# Binding a loop and helix surface on an Anaerolineaceae Smr domain protein

The site on this Smr domain-containing protein from Anaerolineaceae poses a mixed chemical problem. A loop rich in charged residues runs into a short strand beside a helix, so charges, nonpolar side chains and backbone groups lie close together. A binder that covers them must make up for the water it displaces.

Target sequence: MPKKQFTRELPKMNIEAGMPSLAEAIVRMNQFINTAQHSGMRVIKIIHGYGSSGVGGRLRSGLRQELAKRKQSGKIKDFIPGERFGVHEETLLYLHQYTQLKVDPDFSMNNPGITVILLH

Starting minibinder, 75 residues: DIDMKADLYGGTIISAKVVKDGDIYRLRVRVRYNDSSGKEVERSEEVEVEDPEEHKEQVKSDVLNVGVKILEEAQ

In silico complex, binder last:
Amino acid sequence: MPKKQFTRELPKMNIEAGMPSLAEAIVRMNQFINTAQHSGMRVIKIIHGYGSSGVGGRLRSGLRQELAKRKQSGKIKDFIPGERFGVHEETLLYLHQYTQLKVDPDFSMNNPGITVILLH
Amino acid sequence: DIDMKADLYGGTIISAKVVKDGDIYRLRVRVRYNDSSGKEVERSEEVEVEDPEEHKEQVKSDVLNVGVKILEEAQ
């Protein structure tokens, strides 16, 4: 069996898989956040899709609203929309604290179908 | 062994173990979930990883990514 090469990337979950309702997607995301926090991860990524070509527009909006609530209540440090994940003010603020960000394949790719979640 | 038992939506990471195989490290992740008929099953996957003593956080990230991928493929 040929040896696999590892890749450097953030822990990620495709929340859009199985075309969930927003309520189901929130449960999936919150469980992933809790598990990542208990595992000592400081950064994770979710894939929710975007636009009119799928269910992703509703998931994107709703999940980012939930993340804003979690940020306000101190349950996460912050989140970065995928389209702002790169050489943008929102990301540059965190690069020194979260050095993993710049090695992720989505860094500077302007991918609105993902959101990066910064954990304490 | 890496102590990363973790509940995920749809299943549970029940073990993660790194072994050195010559000059590489292999991570085996085992996940327990219920299949479409409701039967409890376990699946495992192996991937090559960096030295877990030198790259502890990356290997933990690899555990989560492998576990999540197993569950995504089971859906």
């Amino acid at each position: 069996m040929p040896k696999k090469q590892f890749t450097r990337e953030l822990p990620k979950m495709n929340i859009e898989a199985g075309m969930p309702s927003l309520a189901e997607a929130i449960v999936r995301m919150n469980q992933f956040i809790n598990t990542a926090q208990h595992s000592g991860m400081r950064v994770i990524k979710i894939i929710h899709g975007y636009g009119s070509s799928g269910v992703g527009g509703r998931l994107r909006s709703g999940l980012r609203q939930e993340l804003a609530k979690r940020k306000q209540s101190g349950k996460i440090k912050d989140f970065i929309p995928g389209e702002r994940f790169g050489v943008h003010e929102e990301t540059l603020l965190y690069l020194h604290q979260y050095t993993q960000l710049k090695v992720d394949p989505d860094f500077s790719m302007n991918n609105p179908g993902i959101t990066v979640i910064l954990l304490h | 062994d890496i102590d990363m038992k973790a509940d995920l939506y749809g299943g549970t990471i029940i073990s993660a173990k790194v072994v050195k195989d010559g000059d590489i490290y292999r991570l085996r992740v085992r996940v327990r979930y219920n299949d479409s008929s409701g039967k409890e099953v376990e699946r495992s996957e192996e991937v090559e990883v960096e030295d877990p003593e030198e790259h502890k956080e990356q290997v933990k990230s690899d555990v989560l990514n492998v576990g999540v991928k197993i569950l995504e493929e089971a859906q």

Every structure and outcome here comes from computation, and no affinity has been measured. Each mutant is made from the running best and compared with it. Residues belong to the binder unless marked as the target's.

## D62N

The binder is altered by D62N, at a helix position with no steady target contact. Its predicted grip tightens, and this mutant becomes the running best. N62 only grazes target Q5 and T7, but R26 and E46 now meet target P2, and E46 forms a backbone hydrogen bond with target K3. Removing the charge may help the target's N-terminal segment settle against the binder.

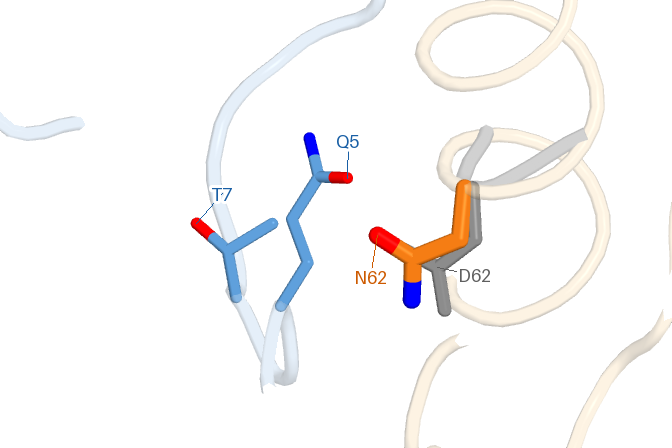
D62N beside target Q5 and T7, with the old side chain gray, the new one orange and target residues blue. Here and below, any dashes link polar atoms that lie close in one sampled model; some don't hold up in repeat predictions, and the text doesn't count them.

## V47F+E50D

Strand residue V47 lies against target K3 and Q5, while loop residue E50 touches target F6 and forms a salt bridge with target R8. Relative to the running best, V47F+E50D weakens the predicted association. F47 merely brushes target P2, and D50 keeps the aromatic contact without the salt bridge. Aspartate may be too short, though either substitution could be responsible.

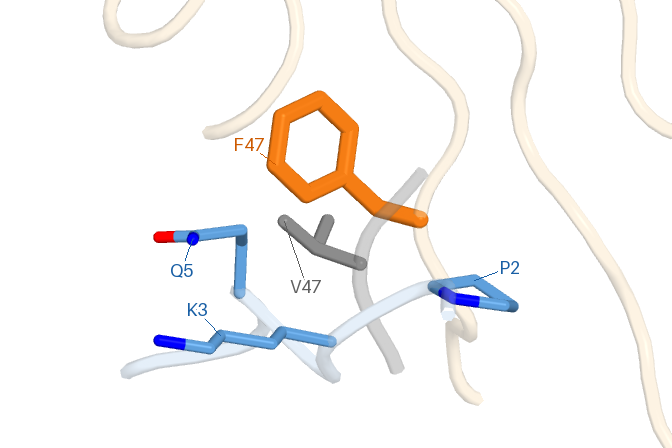
V47F with target P2, K3 and Q5.

## V47Q+E72F

This pair replaces V47, against target K3 and Q5, and helix residue E72, hydrogen-bonded to the backbone of target N14. It seems strongly unfavorable to predicted binding. No reliable pose emerges, so contacts cannot explain the loss or divide the blame.

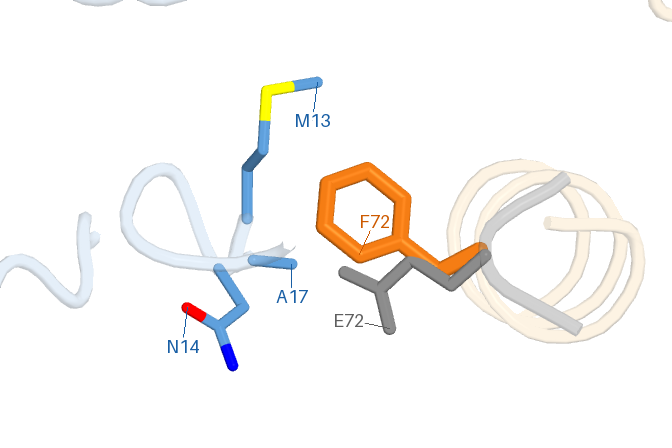
E72F with target M13, N14 and A17.

## E50F

E50F puts an aromatic ring where glutamate meets target F6 and R8. The modelled grip loosens greatly. F50 still touches target F6 but cannot form a salt bridge, which suggests that charge pairing matters more here than added nonpolar surface.

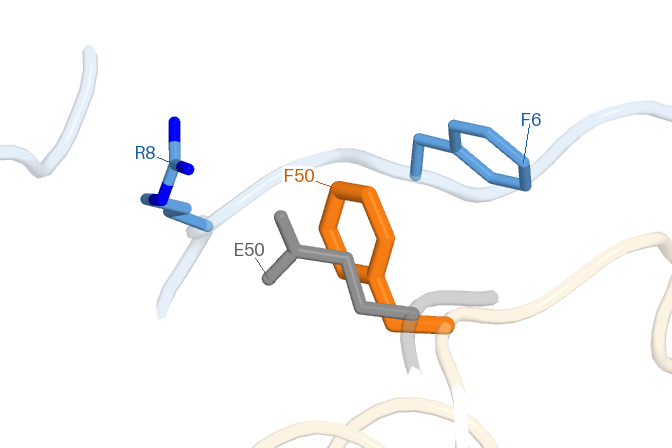
E50F with target F6 and R8.

## S61I

Helix residue S61 hydrogen-bonds to the backbone of target E9 and rests on target P11. S61I greatly strengthens the predicted association and joins the running best. I61 gives up the hydrogen bond but spans target P11 and M41. Elsewhere, M4, E48 and L64 gain contacts with target S39, F6 and F32, respectively, while backbone bonds to target K3 disappear. Filling a nonpolar gap probably outweighs those losses.

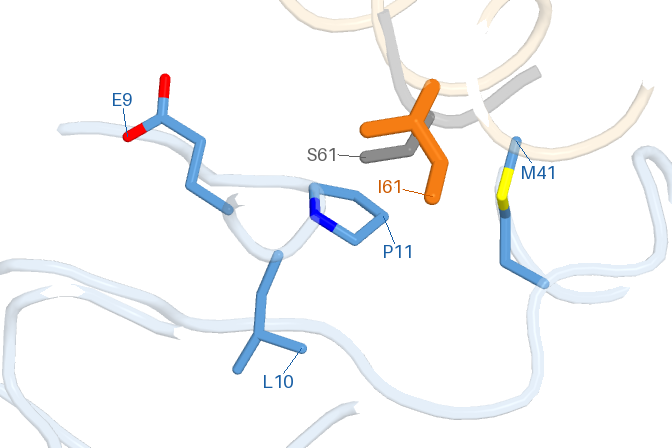
S61I with target E9, L10, P11 and M41.

## L64H

One helical turn along, L64 sits against target F32 and M41. Placed in the running best, L64H appears highly unfavorable to computed binding. H64 keeps both partners, adds target P11 and hydrogen-bonds to the backbone of target K12, but M4, D7 and I61 each lose contact with a partner. A polar ring may fit this nonpolar patch poorly despite its new bond.

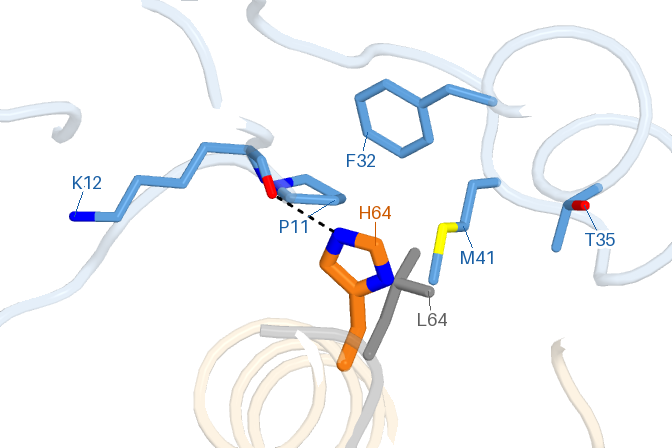
L64H with target P11, K12, F32, T35 and M41.

## V68E

V68E changes a helix residue that leans on target M13. The predicted grip loosens. E68 touches target M13 and F32, while L8 loses target T35 and the hydrogen bond from E72 moves off the backbone of target N14 to its side chain. The likely cost is a charge partly shielded from water by nonpolar neighbors.

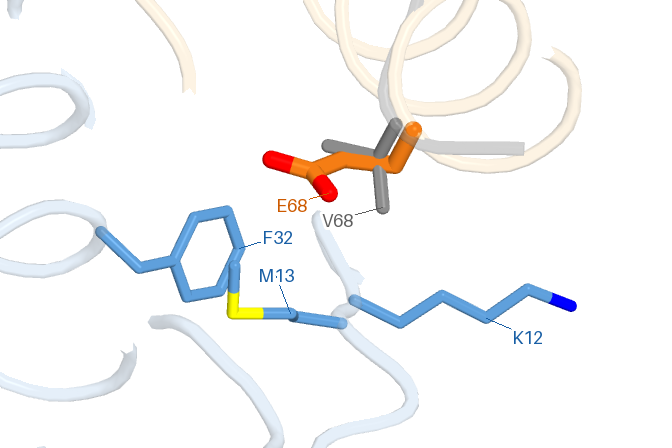
V68E with target K12, M13 and F32.

## Q58A+Q75R

Helix residue Q58 lies along target R8, and terminal Q75 touches target A17 and hydrogen-bonds to target R28. Q58A+Q75R sharply weakens the modelled association. A58 scarcely reaches target F6, and R75 brings its positive charge close to target R28. Lost packing and repulsion are both plausible, and this mutant cannot separate them.

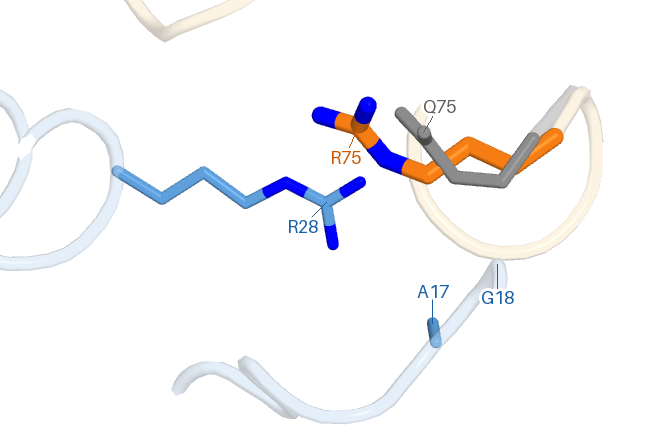
Q75R with target A17, G18 and R28.

## H55E+V68N

Loop residue H55 grazes target R8, and V68 contacts target M13. H55E+V68N seems inconsequential for predicted binding and is not carried forward. E55 forms a salt bridge with target R8, and N68 hydrogen-bonds to the backbone of target K12 while keeping target M13. These gains may be offset as L8 and L64 lose target T35 and F32, respectively.

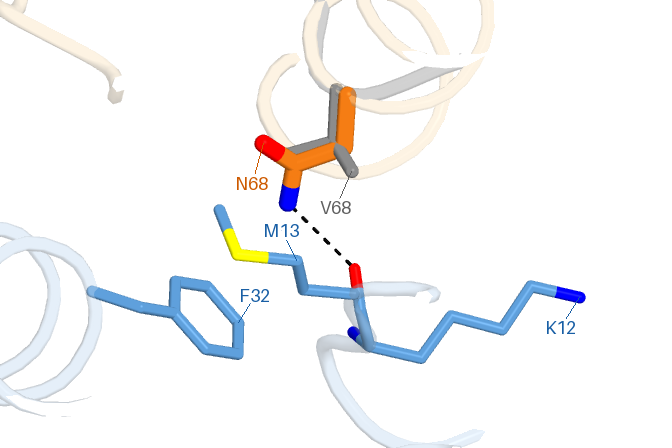
V68N with target K12, M13 and F32.

## N62L

The binder is altered by N62L, where asparagine has no steady partner. Its computed grip loosens. L62 settles against target Q5 and T7, but E50 and Q58 lose their hold on target R8. Leucine may gain its local contacts by shifting the target loop away from more useful ones.

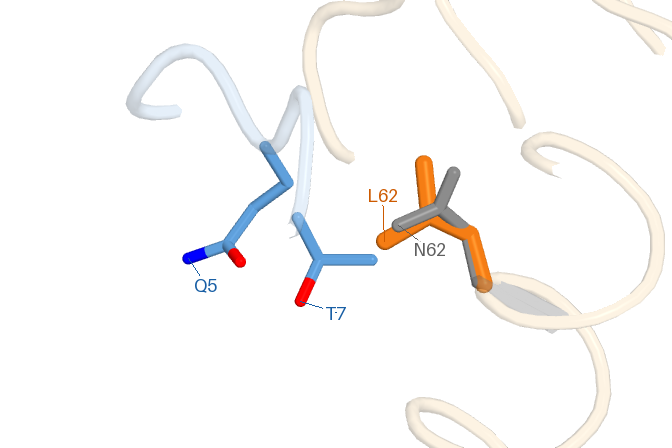
N62L with target Q5 and T7.

## M4R

Loop residue M4 touches target S39. Relative to the running best, M4R greatly weakens the predicted association. R4 finds no steady partner, and D7, L8 and L64 lose contacts with target Q31, T35 and M41, respectively. Arginine may disturb how this edge of the binder meets the target helix.

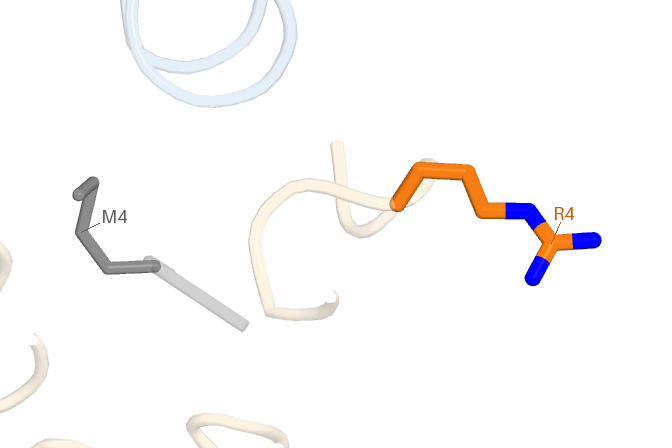
M4R, with the old binder laid onto the new pose and no target residue close enough to draw.

## Q58E

Q58 rests against target R8. Q58E, which keeps the shape and adds a negative charge, seems unfavorable to modelled binding. E58 contacts target T7 and forms no salt bridge with the arginine, while E48 loses target K4 and F6. Nearby acids, such as the binder's E50, may make another carboxylate unwelcome.

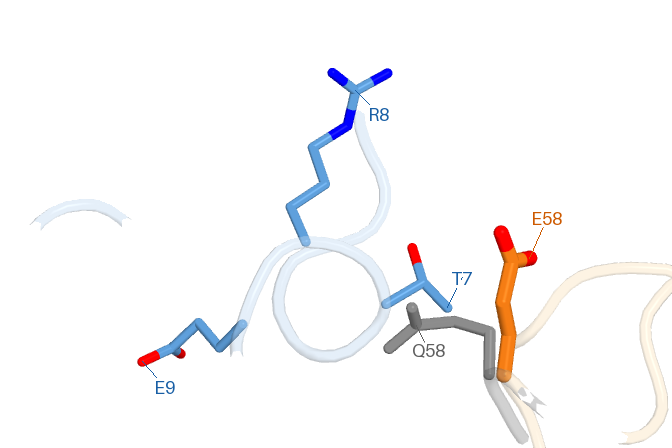
Q58E with target T7, R8 and E9.

## I61A

I61A trims the side chain spanning target P11 and M41. The predicted grip loosens. A61 reaches only target P11, and although K60 picks up target M41, L64 loses target F32. Alanine is probably too small to fill the gap that isoleucine occupies.

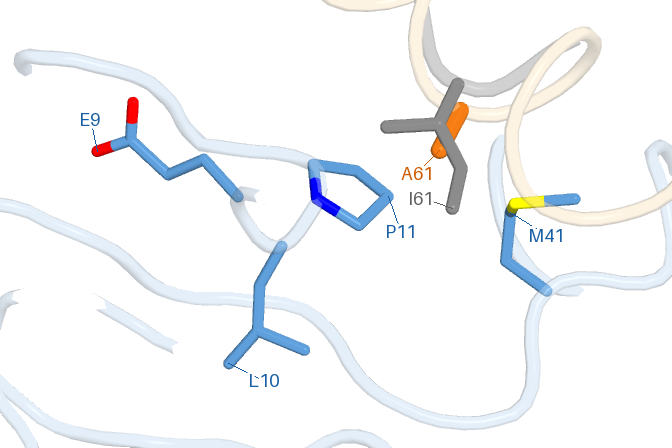
I61A with target E9, L10, P11 and M41.

## E48Q+N65Y

Strand residue E48 contacts target K4 and F6. Helix residue N65 hydrogen-bonds to the backbone of target L10 and K12 and touches target P11. E48Q+N65Y severely weakens the computed association, leaving no dependable pose. Tyrosine probably cannot reproduce the compact bonding of asparagine, though E48Q may contribute.

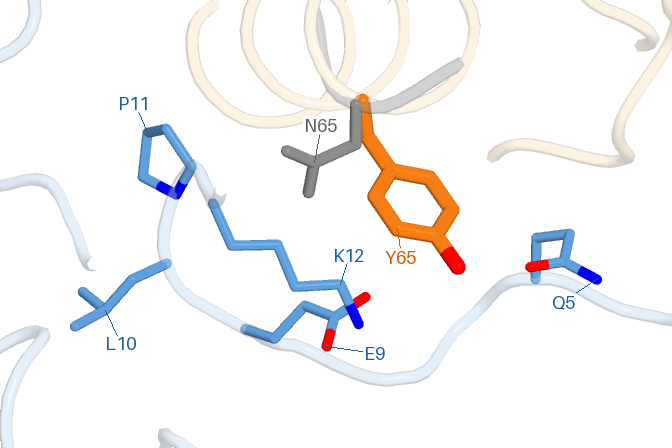
N65Y laid onto the earlier design's pose, with target Q5, E9, L10, P11 and K12.

## Q58E+V68D

Acids replace Q58, against target R8, and V68, against target M13. The pair appears very unfavorable to predicted binding, and the complex has no trustworthy arrangement. Since Q58E alone costs less, V68D likely adds harm, consistent with the result for glutamate at 68.

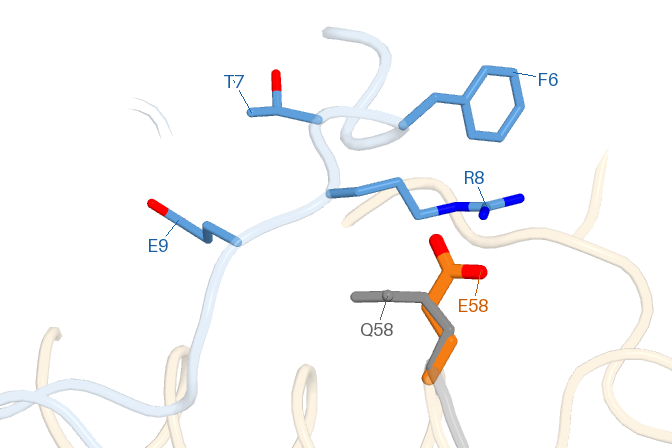
Q58E laid onto the earlier design's pose, with target F6, T7, R8 and E9.

## N65D

N65D alters the amide that bonds to the backbone of target L10 and K12. The predicted grip loosens drastically, and the binder cannot be placed with confidence. An asparagine side chain both donates and accepts hydrogen bonds, whereas charged aspartate only accepts. It would likely leave a backbone carbonyl facing a negative charge.

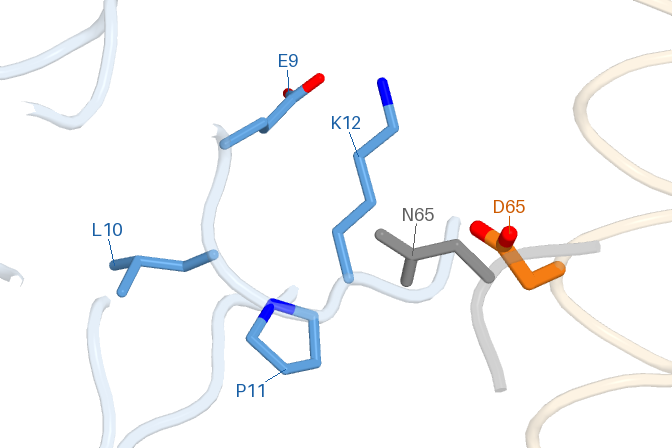
N65D with target E9, L10, P11 and K12.

## I61M

I61M offers target P11 and M41 a longer, unbranched chain in place of isoleucine. It greatly weakens the modelled association. M61 keeps both partners, so the local contacts do not explain the drop. Farther away, D7 loses its bond to target Q31, and E72 and Q75 leave target A17, suggesting that shape at 61 affects how the whole binder sits.

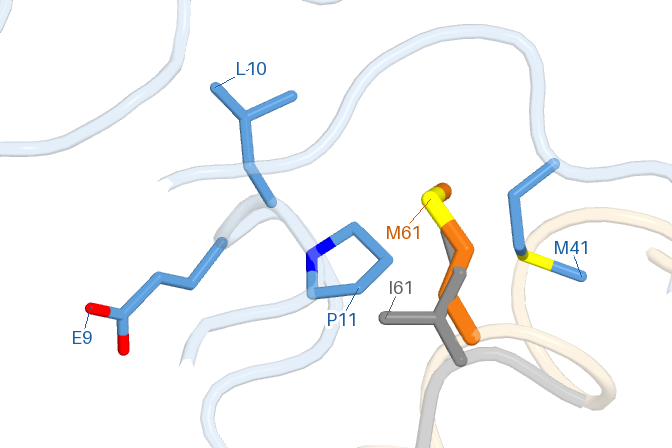
I61M with target E9, L10, P11 and M41.

## Q58N+V68N

Asparagines replace Q58, beside target R8, and V68, beside target M13. The pair seems favorable to predicted binding, and both substitutions enter the running best. Each position keeps its partner, and N68 adds a hydrogen bond to the backbone of target K12. E72 now bonds to the side chain of target N14, while M4 and L64 lose target S39 and F32, respectively. The new backbone bond may help, but V68N brings no net gain alongside H55E, so neither substitution earns sole credit.

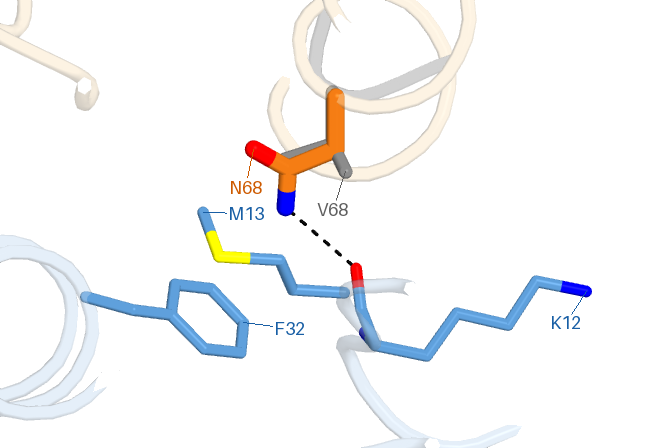
V68N with target K12, M13 and F32.

## E50A+L64V

E50A+L64V shortens E50, which meets target F6 and R8, and L64, which touches target M41. The computed grip loosens greatly. A50 keeps target F6 but lacks the salt bridge, and N58 also leaves target R8. V64 touches target F32 and M41, while I61 loses the latter. The missing salt bridge is a likely cause, as in the other mutants at 50, though valine may share the blame.

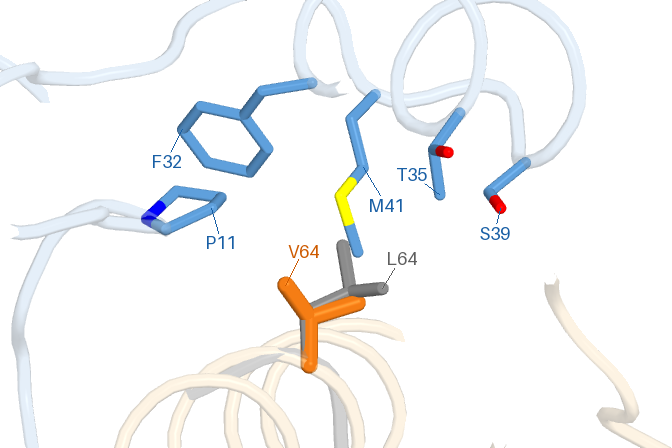
L64V with target P11, F32, T35, S39 and M41.

## What this target wants from a binder

The overall best design is D62N+S61I+Q58N+V68N. It has a confidently modelled interface and is predicted to bind far better than the start.

Final sequence: DIDMKADLYGGTIISAKVVKDGDIYRLRVRVRYNDSSGKEVERSEEVEVEDPEEHKENVKINVLNVGNKILEEAQ

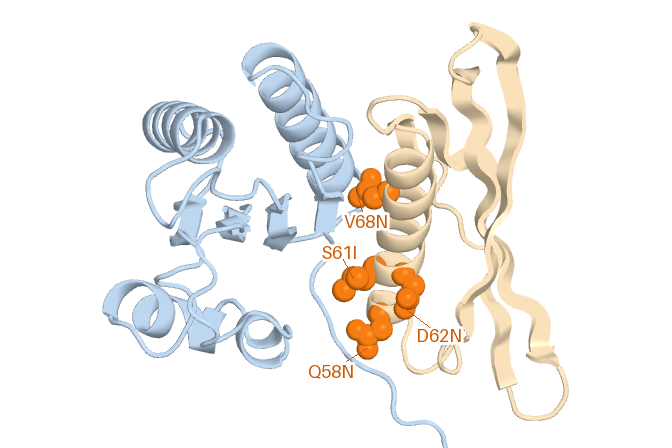
The whole final complex, with the target pale blue, the binder pale orange and side chains that differ from the start as orange spheres.

The predictions favor a binder helix that combines fitted nonpolar side chains with neutral amides. Isoleucine at 61 spans target P11 and M41 and outperforms serine, alanine and methionine, while leucine at 64 also covers target M41. Asparagine at 65 bonds to the backbone of target L10 and K12. Asparagines at 58 and 68 are favored as a pair, meeting target R8, K12 and M13, and asparagine at 62 is preferred even without a steady contact.

Around that center, the favored design keeps glutamates at 50 and 48, paired with target R8 and K4, respectively. D7, L8 and Y9 lie along the target helix, and E72 and Q75 reach target N14, A17 and R28. Of these outer positions, only 50 is tested alone.

The predictions argue against acids at 58, 62, 65 and 68, despite the target's many basic residues. They also disfavor histidine at 64, arginine at 4, and substitutions at 50 that give up the salt bridge to target R8.